Scientist: A tyrosine stands out from a strand of this target, a bacterial DUF7718 domain-containing protein, and our 65-residue minibinder lies across it.

The target sequence is: MSNKKTEYVIRIGHLDRYRHLHISEKGKIIYFRIQYETKVGNTWYPVVRYDTAHGYAHRDILNIRGVIKKTPLFNQNYNDALTFAENDLKSNWQYYKKRFLEEENG

The starting binder is: QEFPPMSPEERAYAEAAARAMGLTVDQVIFVRIENDDGTRTVRVQPLPKSFDEVKAWVAQVEAEQ

Predicted structure:
């Protein structure tokens, strides 16, 4: 019955941050949205997002104009999917940043 | 779309908390928890050194709710 919605932001680089939102019910993740963002000029842009907005976990890769690739995450409960997604962003945000900036300059 | 922004009251609280610690708002982490009954809890502390420490702290804050 009772749901909790938890939100926070972590600064991970000079122009880089991680945004986190999840909704839990009795310790089970029923919804999440996390994303790595980079600042270009005066604007923060999402670079990579993992979320469950359509009833399943998926990863979005973005450029300055929006989502350019969606990849489903199959065969994981949301707790495991969120853990996988957090580890991906923790480990790989610099790689995603490089790709994002190279596409913007192209 | 962006996540919902902090209310003016929440931002003022985070800024005041950071100032009391001798920090800027960039040097603190702000956690917001919203329950089904509409109650909200906001917590602020200095930014931990690692994601694992953040996750542990957030879990503690959640348990207090």
């Amino acid at each position: 019955m009772s749901n909790k919605k938890t939100e926070y932001v972590i600064r991970i680089g000079h122009l880089d941050r991680y945004r986190h939102l999840h909704i839990s019910e009795k310790g089970k993740i029923i919804y999440f949205r996390i994303q790595y963002e980079t600042k270009v000029g005066n604007t923060w842009y999402p670079v990579v997002r993992y979320d469950t907005a359509h009833g399943y976990a998926h990863r979005d890769i973005l450029n300055i104009r929006g989502v350019i690739k969606k990849t489903p995450l199959f065969n994981q409960n949301y707790n495991d999917a969120l853990t996988f997604a957090e580890n991906d962003l923790k480990s790989n945000w610099q790689y995603y940043k490089k790709r994002f900036l190279e596409e913007e300059n192209g | 779309q962006e996540f919902p922004p902090m209310s003016p009251e929440e931002r003022a609280y985070a800024e005041a908390a950071a100032r009391a610690m001798g920090l800027t708002v960039d040097q603190v982490i702000f956690v917001r928890i919203e329950n089904d009954d509409g109650t909200r809890t906001v917590r602020v502390q200095p930014l931990p050194k690692s994601f694992d420490e953040v996750k542990a702290w957030v879990a503690q804050v959640e348990a207090e709710q």

How do the two meet?

Colleague: Every structure and every effect on binding here is computed by a model, and none is measured. That tyrosine is the target's Tyr8, covered by side chains from the binder's first strand and second helix. The same binder strand pairs backbone to backbone with target Lys5 and Glu7, while the binder's N-terminal loop reaches over to target Leu21 and Arg33.

Scientist: The first trial puts histidine in place of Ile33 and tryptophan in place of Phe51. On the target, the isoleucine rests against Lys4 and Thr6, and the phenylalanine against Ile10, Tyr18 and Lys90. What happens?

Colleague: The pair is predicted to bind far worse. The histidine keeps target Lys4 and hydrogen bonds to Thr6, while the tryptophan trades target Ile10 for Ile12 and Leu89. Added polarity or added bulk could be responsible, and this trial cannot separate them.

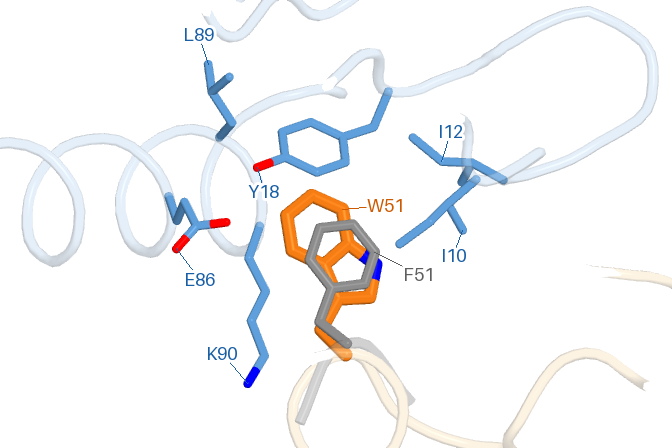
Tryptophan (orange) in place of Phe51 (gray), with target residues in blue, including Ile10, Ile12, Tyr18 and Lys90. Dashes in these pictures mark polar contacts in a single prediction; the description keeps to bonds found in a majority of the models.

Scientist: Binder Ile29 and Val58 both lean on target Tyr8. What about tryptophan in place of each?

Colleague: That is a large predicted loss, so the starting design remains the current lead. The model cannot place this variant reliably, leaving no contacts to interpret. Two big rings may simply overcrowd the tyrosine.

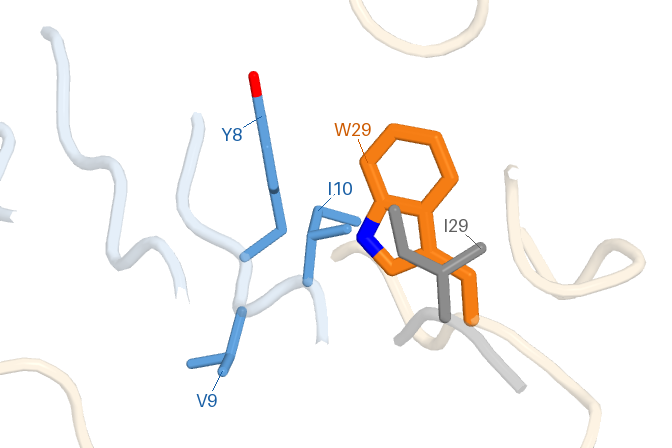
Tryptophan in place of Ile29, with target Tyr8, Val9 and Ile10.

Scientist: Binder Asp26, in a loop, forms a salt bridge with target Arg11. How does glutamine in place of Asp26 fare?

Colleague: Predicted binding is about the same. Glutamine loses the bridge and only grazes the arginine, which suggests that this charge pair contributes little.

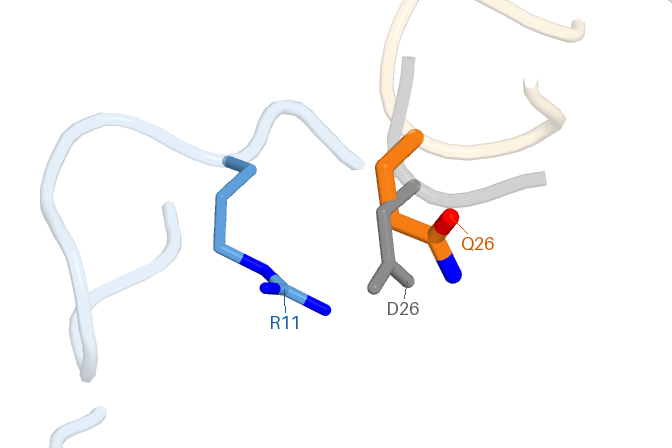
Glutamine in place of Asp26, with target Arg11.

Scientist: And tyrosine in place of Glu2, a loop residue that hardly reaches target Arg17?

Colleague: It comes out level in the prediction and is not kept. The ring settles against target Tyr31 and Arg33, but extra contact from a probably mobile chain end need not be worth much.

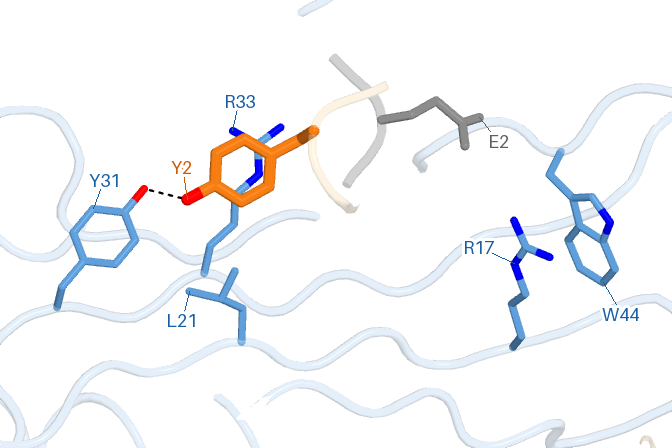
Tyrosine in place of Glu2, with target residues including Arg17, Tyr31 and Arg33.

Scientist: Back at the bridge to target Arg11, what does glutamate in place of Asp26 do?

Colleague: It makes no real difference to predicted binding. The charge is preserved, yet the longer side chain scarcely meets the arginine. As with glutamine, the bridge looks dispensable.

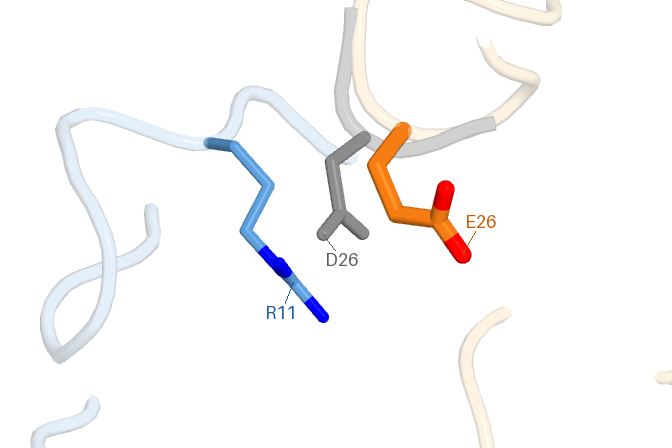
Glutamate in place of Asp26, with target Arg11.

Scientist: In the binder's first helix, Ala14 has no lasting contact with the target. What about glutamine in place of Ala14?

Colleague: This mutation is predicted to improve binding, and the variant becomes the current lead. Glutamine has no lasting target contact either, though binder Phe51 now touches target Glu86. An indirect effect on the binder's fold is possible, but the contacts do not explain the gain.

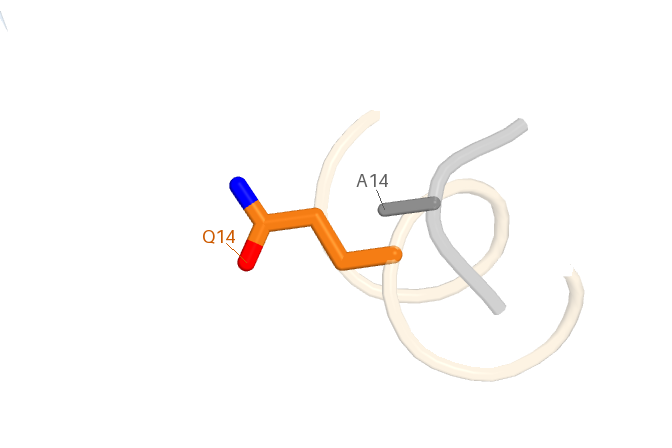
Glutamine in place of Ala14, with no target residue near enough to draw.

Scientist: Glu62, on the binder's second helix, hydrogen bonds to target Thr6 and His22. What follows from leucine in place of Glu62?

Colleague: The prediction is essentially unchanged. Leucine gives up those bonds and lies against target Lys4, which also gains a hydrogen bond from binder Asn35. Either the old bonds matter little or the new contacts compensate.

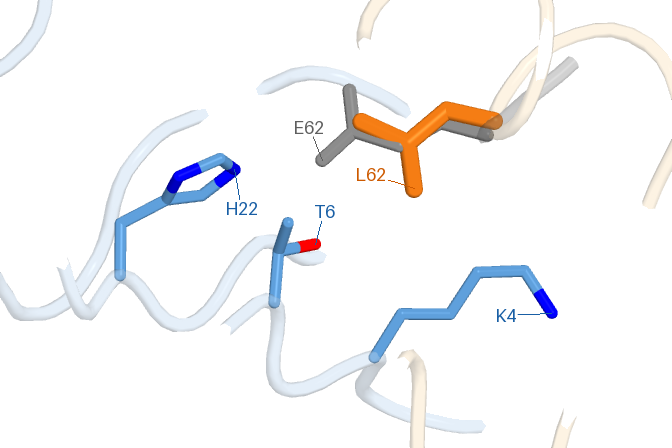
Leucine in place of Glu62, with target Lys4, Thr6 and His22.

Scientist: Binder Glu34 meets target Lys5 through backbone pairing, packing and a salt bridge. Suppose we have asparagine in place of Glu34?

Colleague: It is predicted to bind about as well as the current lead. The salt bridge goes while the backbone bond and packing stay, so strand pairing probably matters more here than charge.

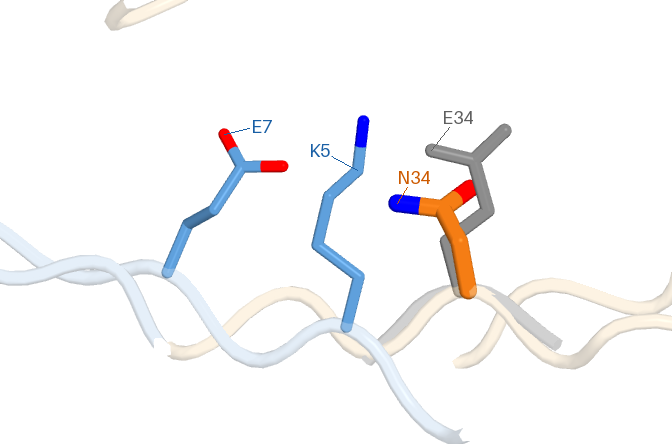
Asparagine in place of Glu34, with target Lys5 and Glu7.

Scientist: Next door on that strand, how about serine in place of Ile33, which rests on target Lys4 and Thr6?

Colleague: Serine is predicted to impair binding. It hydrogen bonds to target Thr6 but loses the packing. Lysine and threonine both have nonpolar portions, and covering them seems worth more than a hydrogen bond that water could also supply.

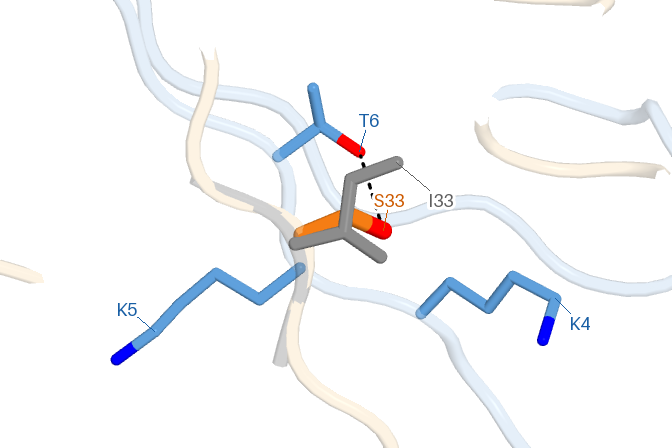
Serine in place of Ile33, with target Lys4, Lys5 and Thr6.

Scientist: In the binder's N-terminal loop, Pro4 just brushes target Glu7, Arg19 and Leu21. What of threonine in place of Pro4?

Colleague: It comes out ahead in the prediction and joins Gln14 in the current lead. Threonine hydrogen bonds to target Glu7 through both backbone and side chain. Proline has no backbone NH, so replacing it plausibly gives the carboxylate a donor it lacked.

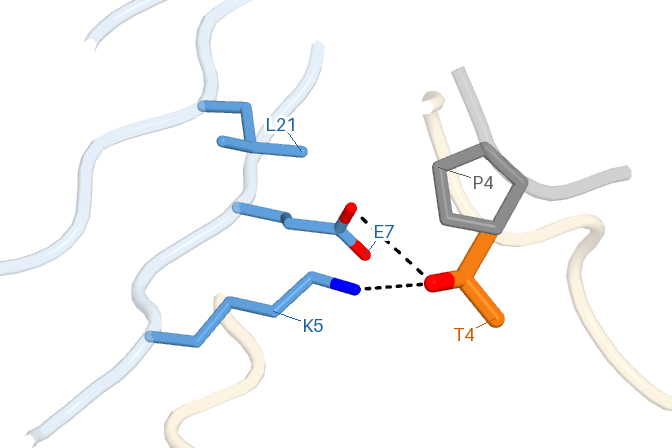
Threonine in place of Pro4, with target Lys5, Glu7 and Leu21.

Scientist: What about tyrosine in place of Glu62, the hydrogen-bond partner of target Thr6 and His22?

Colleague: That variant is predicted to bind worse. Tyrosine lies against target Lys4 and hydrogen bonds to Ser24. Leucine sheds the original bonds without a predicted penalty, so the likelier trouble is fitting a long, rigid ring here.

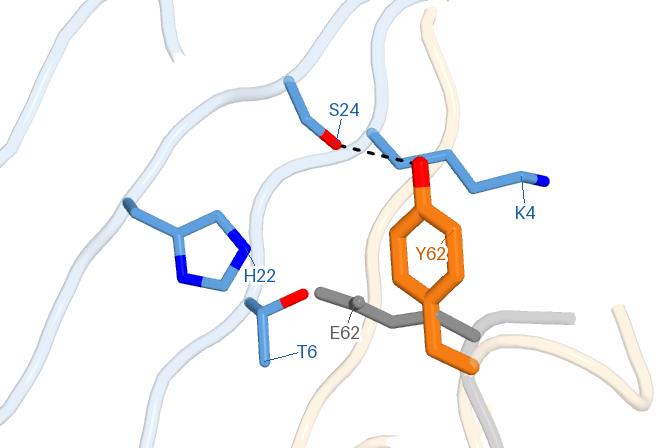
Tyrosine in place of Glu62, with target Lys4, Thr6, His22 and Ser24.

Scientist: Now take lysine in place of Phe3 with tyrosine in place of Leu47, both in loops. The phenylalanine nestles among target Arg19, His20, Leu21, Arg33 and Gln35, and the leucine touches target Ile10.

Colleague: Together they come out far behind in the prediction. The tyrosine keeps target Ile10 and bonds to the backbone of Val9 and Arg11, but the lysine finds no stable partner, and binder Gln1 loses its hold too. I suspect the swap of a ring for a positive charge between arginines, though neither mutation is tested alone.

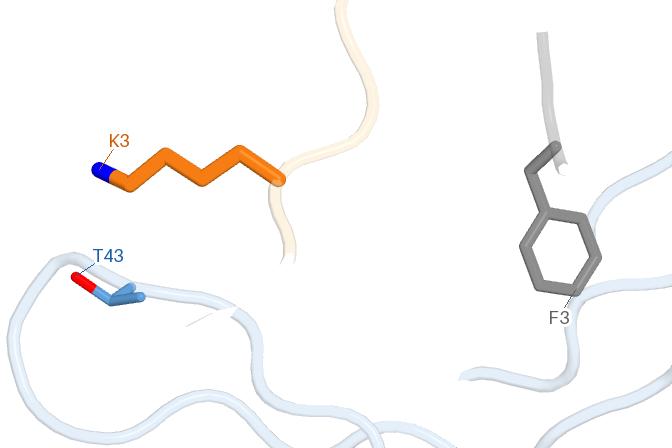
Lysine in place of Phe3, with the earlier binder overlaid on the new pose and target Thr43 drawn.

Scientist: How does threonine in place of Glu34 do, where the backbone pairs with target Lys5?

Colleague: There is neither a predicted gain nor a loss. The backbone bond persists, as it does with asparagine, again suggesting that the side chain is secondary.

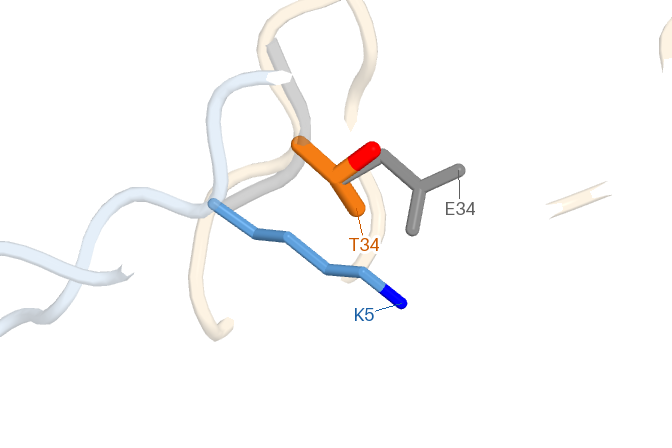
Threonine in place of Glu34, with target Lys5.

Scientist: Lys55, on the binder's second helix, makes a salt bridge with target Glu86. And with valine in place of Lys55?

Colleague: Predicted binding holds steady. Valine hardly reaches the glutamate, which binder Phe51 now touches. This bridge also seems optional, perhaps because water competes well for both charges.

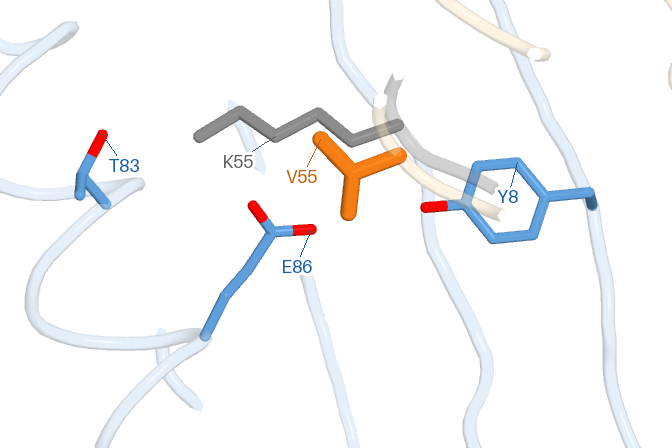
Valine in place of Lys55, with target Tyr8, Thr83 and Glu86.

Scientist: Val31, on the binder's first strand, sits against target Tyr8. What does histidine in place of Val31 give?

Colleague: A large predicted loss. Histidine still touches the tyrosine, but binder Ile29 shifts from it to target Ile10. A bigger, more polar side chain probably disturbs the close nonpolar fit around the ring.

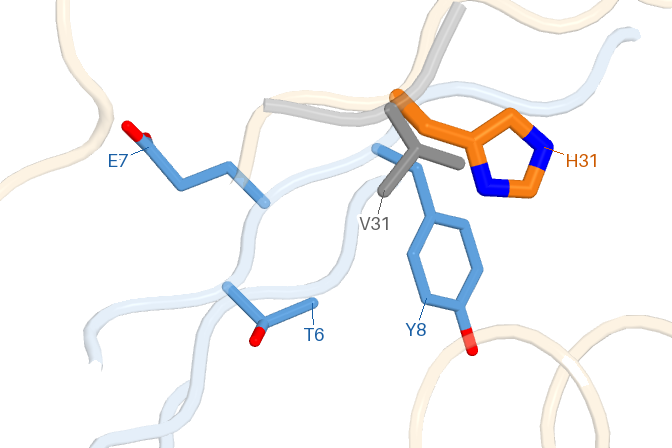
Histidine in place of Val31, with target Thr6, Glu7 and Tyr8.

Scientist: Binder Thr4 bonds to target Glu7 through backbone and hydroxyl. What happens with valine in place of Thr4?

Colleague: The two are about even in the prediction, and threonine stays. Valine has a similar shape without the hydroxyl, and it keeps the backbone bond while resting on the glutamate. That points to the backbone NH as the likely advantage over proline.

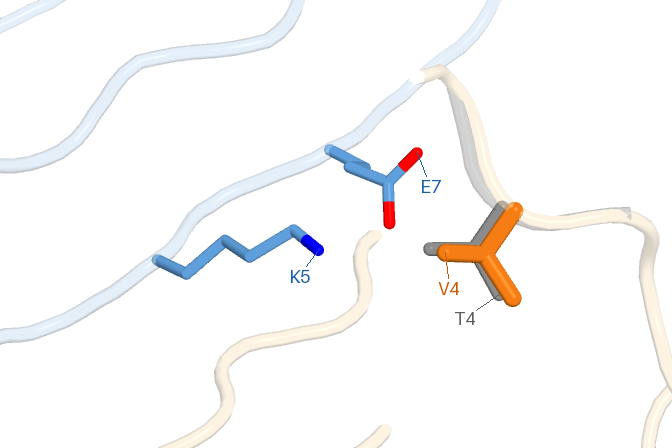
Valine in place of Thr4, with target Lys5 and Glu7.

Scientist: In a binder loop, Asp36 touches target Ser2 and Asn3, bonding to the latter's backbone through both its own backbone and its side chain. What about tyrosine in place of Asp36?

Colleague: Predicted binding hardly moves. Tyrosine loses the side-chain bond but retains the backbone pairing and the contact with target Ser2, which appear to suffice.

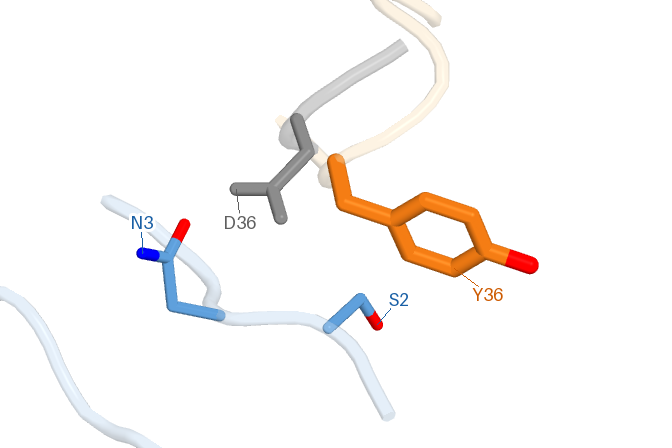
Tyrosine in place of Asp36, with target Ser2 and Asn3.

Scientist: Consider serine in place of Val31, which covers target Tyr8, along with arginine in place of Glu34, which pairs with target Lys5.

Colleague: The combination is predicted to impair binding severely. Arginine keeps the pairing and adds hydrogen bonds to target Asn3, but serine only skims target Glu7 and Tyr8, and binder Ile29 leaves the tyrosine. Since position 34 tolerates other mutations, serine is the likelier cause, although arginine is not tested alone.

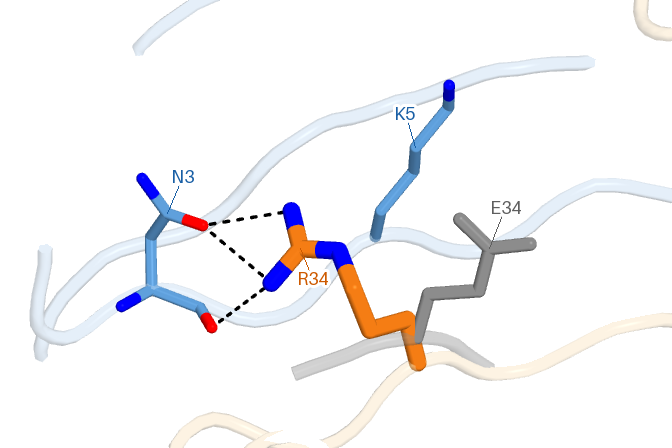
Arginine in place of Glu34, with target Asn3 and Lys5.

Scientist: What about methionine in place of Phe30 with alanine in place of Gln45? The phenylalanine, on the first strand, lightly brushes target Glu7, Tyr8 and Val9, and the glutamine, on the second, has no consistent target contact.

Colleague: This pair is predicted to bind better and is carried into the current lead. Methionine brushes the same residues, and alanine has no consistent target contact either. The contacts offer no explanation, and neither mutation can take the credit alone.

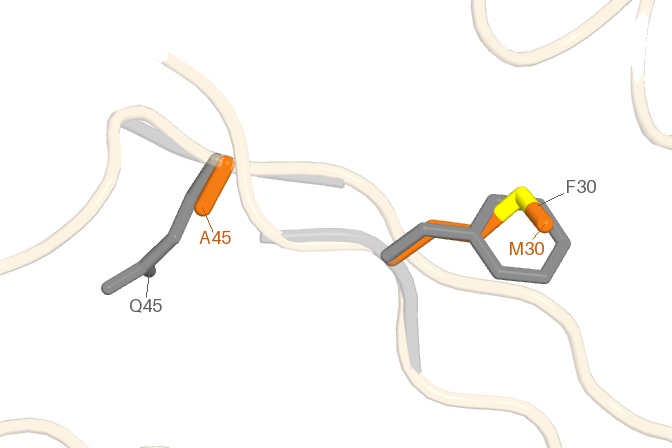
Methionine in place of Phe30 and alanine in place of Gln45, with no target residue near enough to draw.

Scientist: Which design is best overall?

Colleague: The one carrying Thr4, Gln14, Met30 and Ala45. It is predicted to bind far better than the start, with a confidently modelled interface.

Its sequence is: QEFTPMSPEERAYQEAAARAMGLTVDQVIMVRIENDDGTRTVRVAPLPKSFDEVKAWVAQVEAEQ

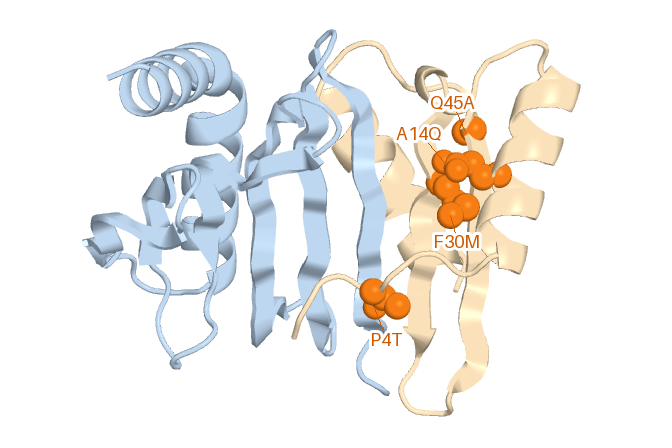
The whole final complex, with the target pale blue, the binder pale orange and the side chains that differ from the start as orange spheres.

Scientist: So what does this target want from a binder?

Colleague: The predictions favor backbone pairing from binder positions 32, 34 and 36 to target Glu7, Lys5 and Asn3, with compact nonpolar side chains alongside. The clearest cases are binder Val31 on target Tyr8 and binder Ile33 over target Lys4 and Thr6. Binder Ile29, Val54 and Val58 complete the cover around the tyrosine, and position 4 does best with a backbone NH available to target Glu7.

They also favor keeping binder Phe3 among target Arg19, Leu21 and Arg33, and binder Phe51 against target Tyr18 and Lys90, though that evidence comes from paired mutations. Binder Gln14, and Met30 together with Ala45, are favored for reasons the contacts leave open.

Binder positions 26, 34, 36 and 55 accept the single mutations tried, so their polar side-chain contacts look negotiable. What the predictions advise against is a polar residue at binder position 31 or 33, proline at 4, tyrosine at 62, and tryptophans at both 29 and 58. Added hydrogen bonds do not appear to make up for lost nonpolar packing on this surface.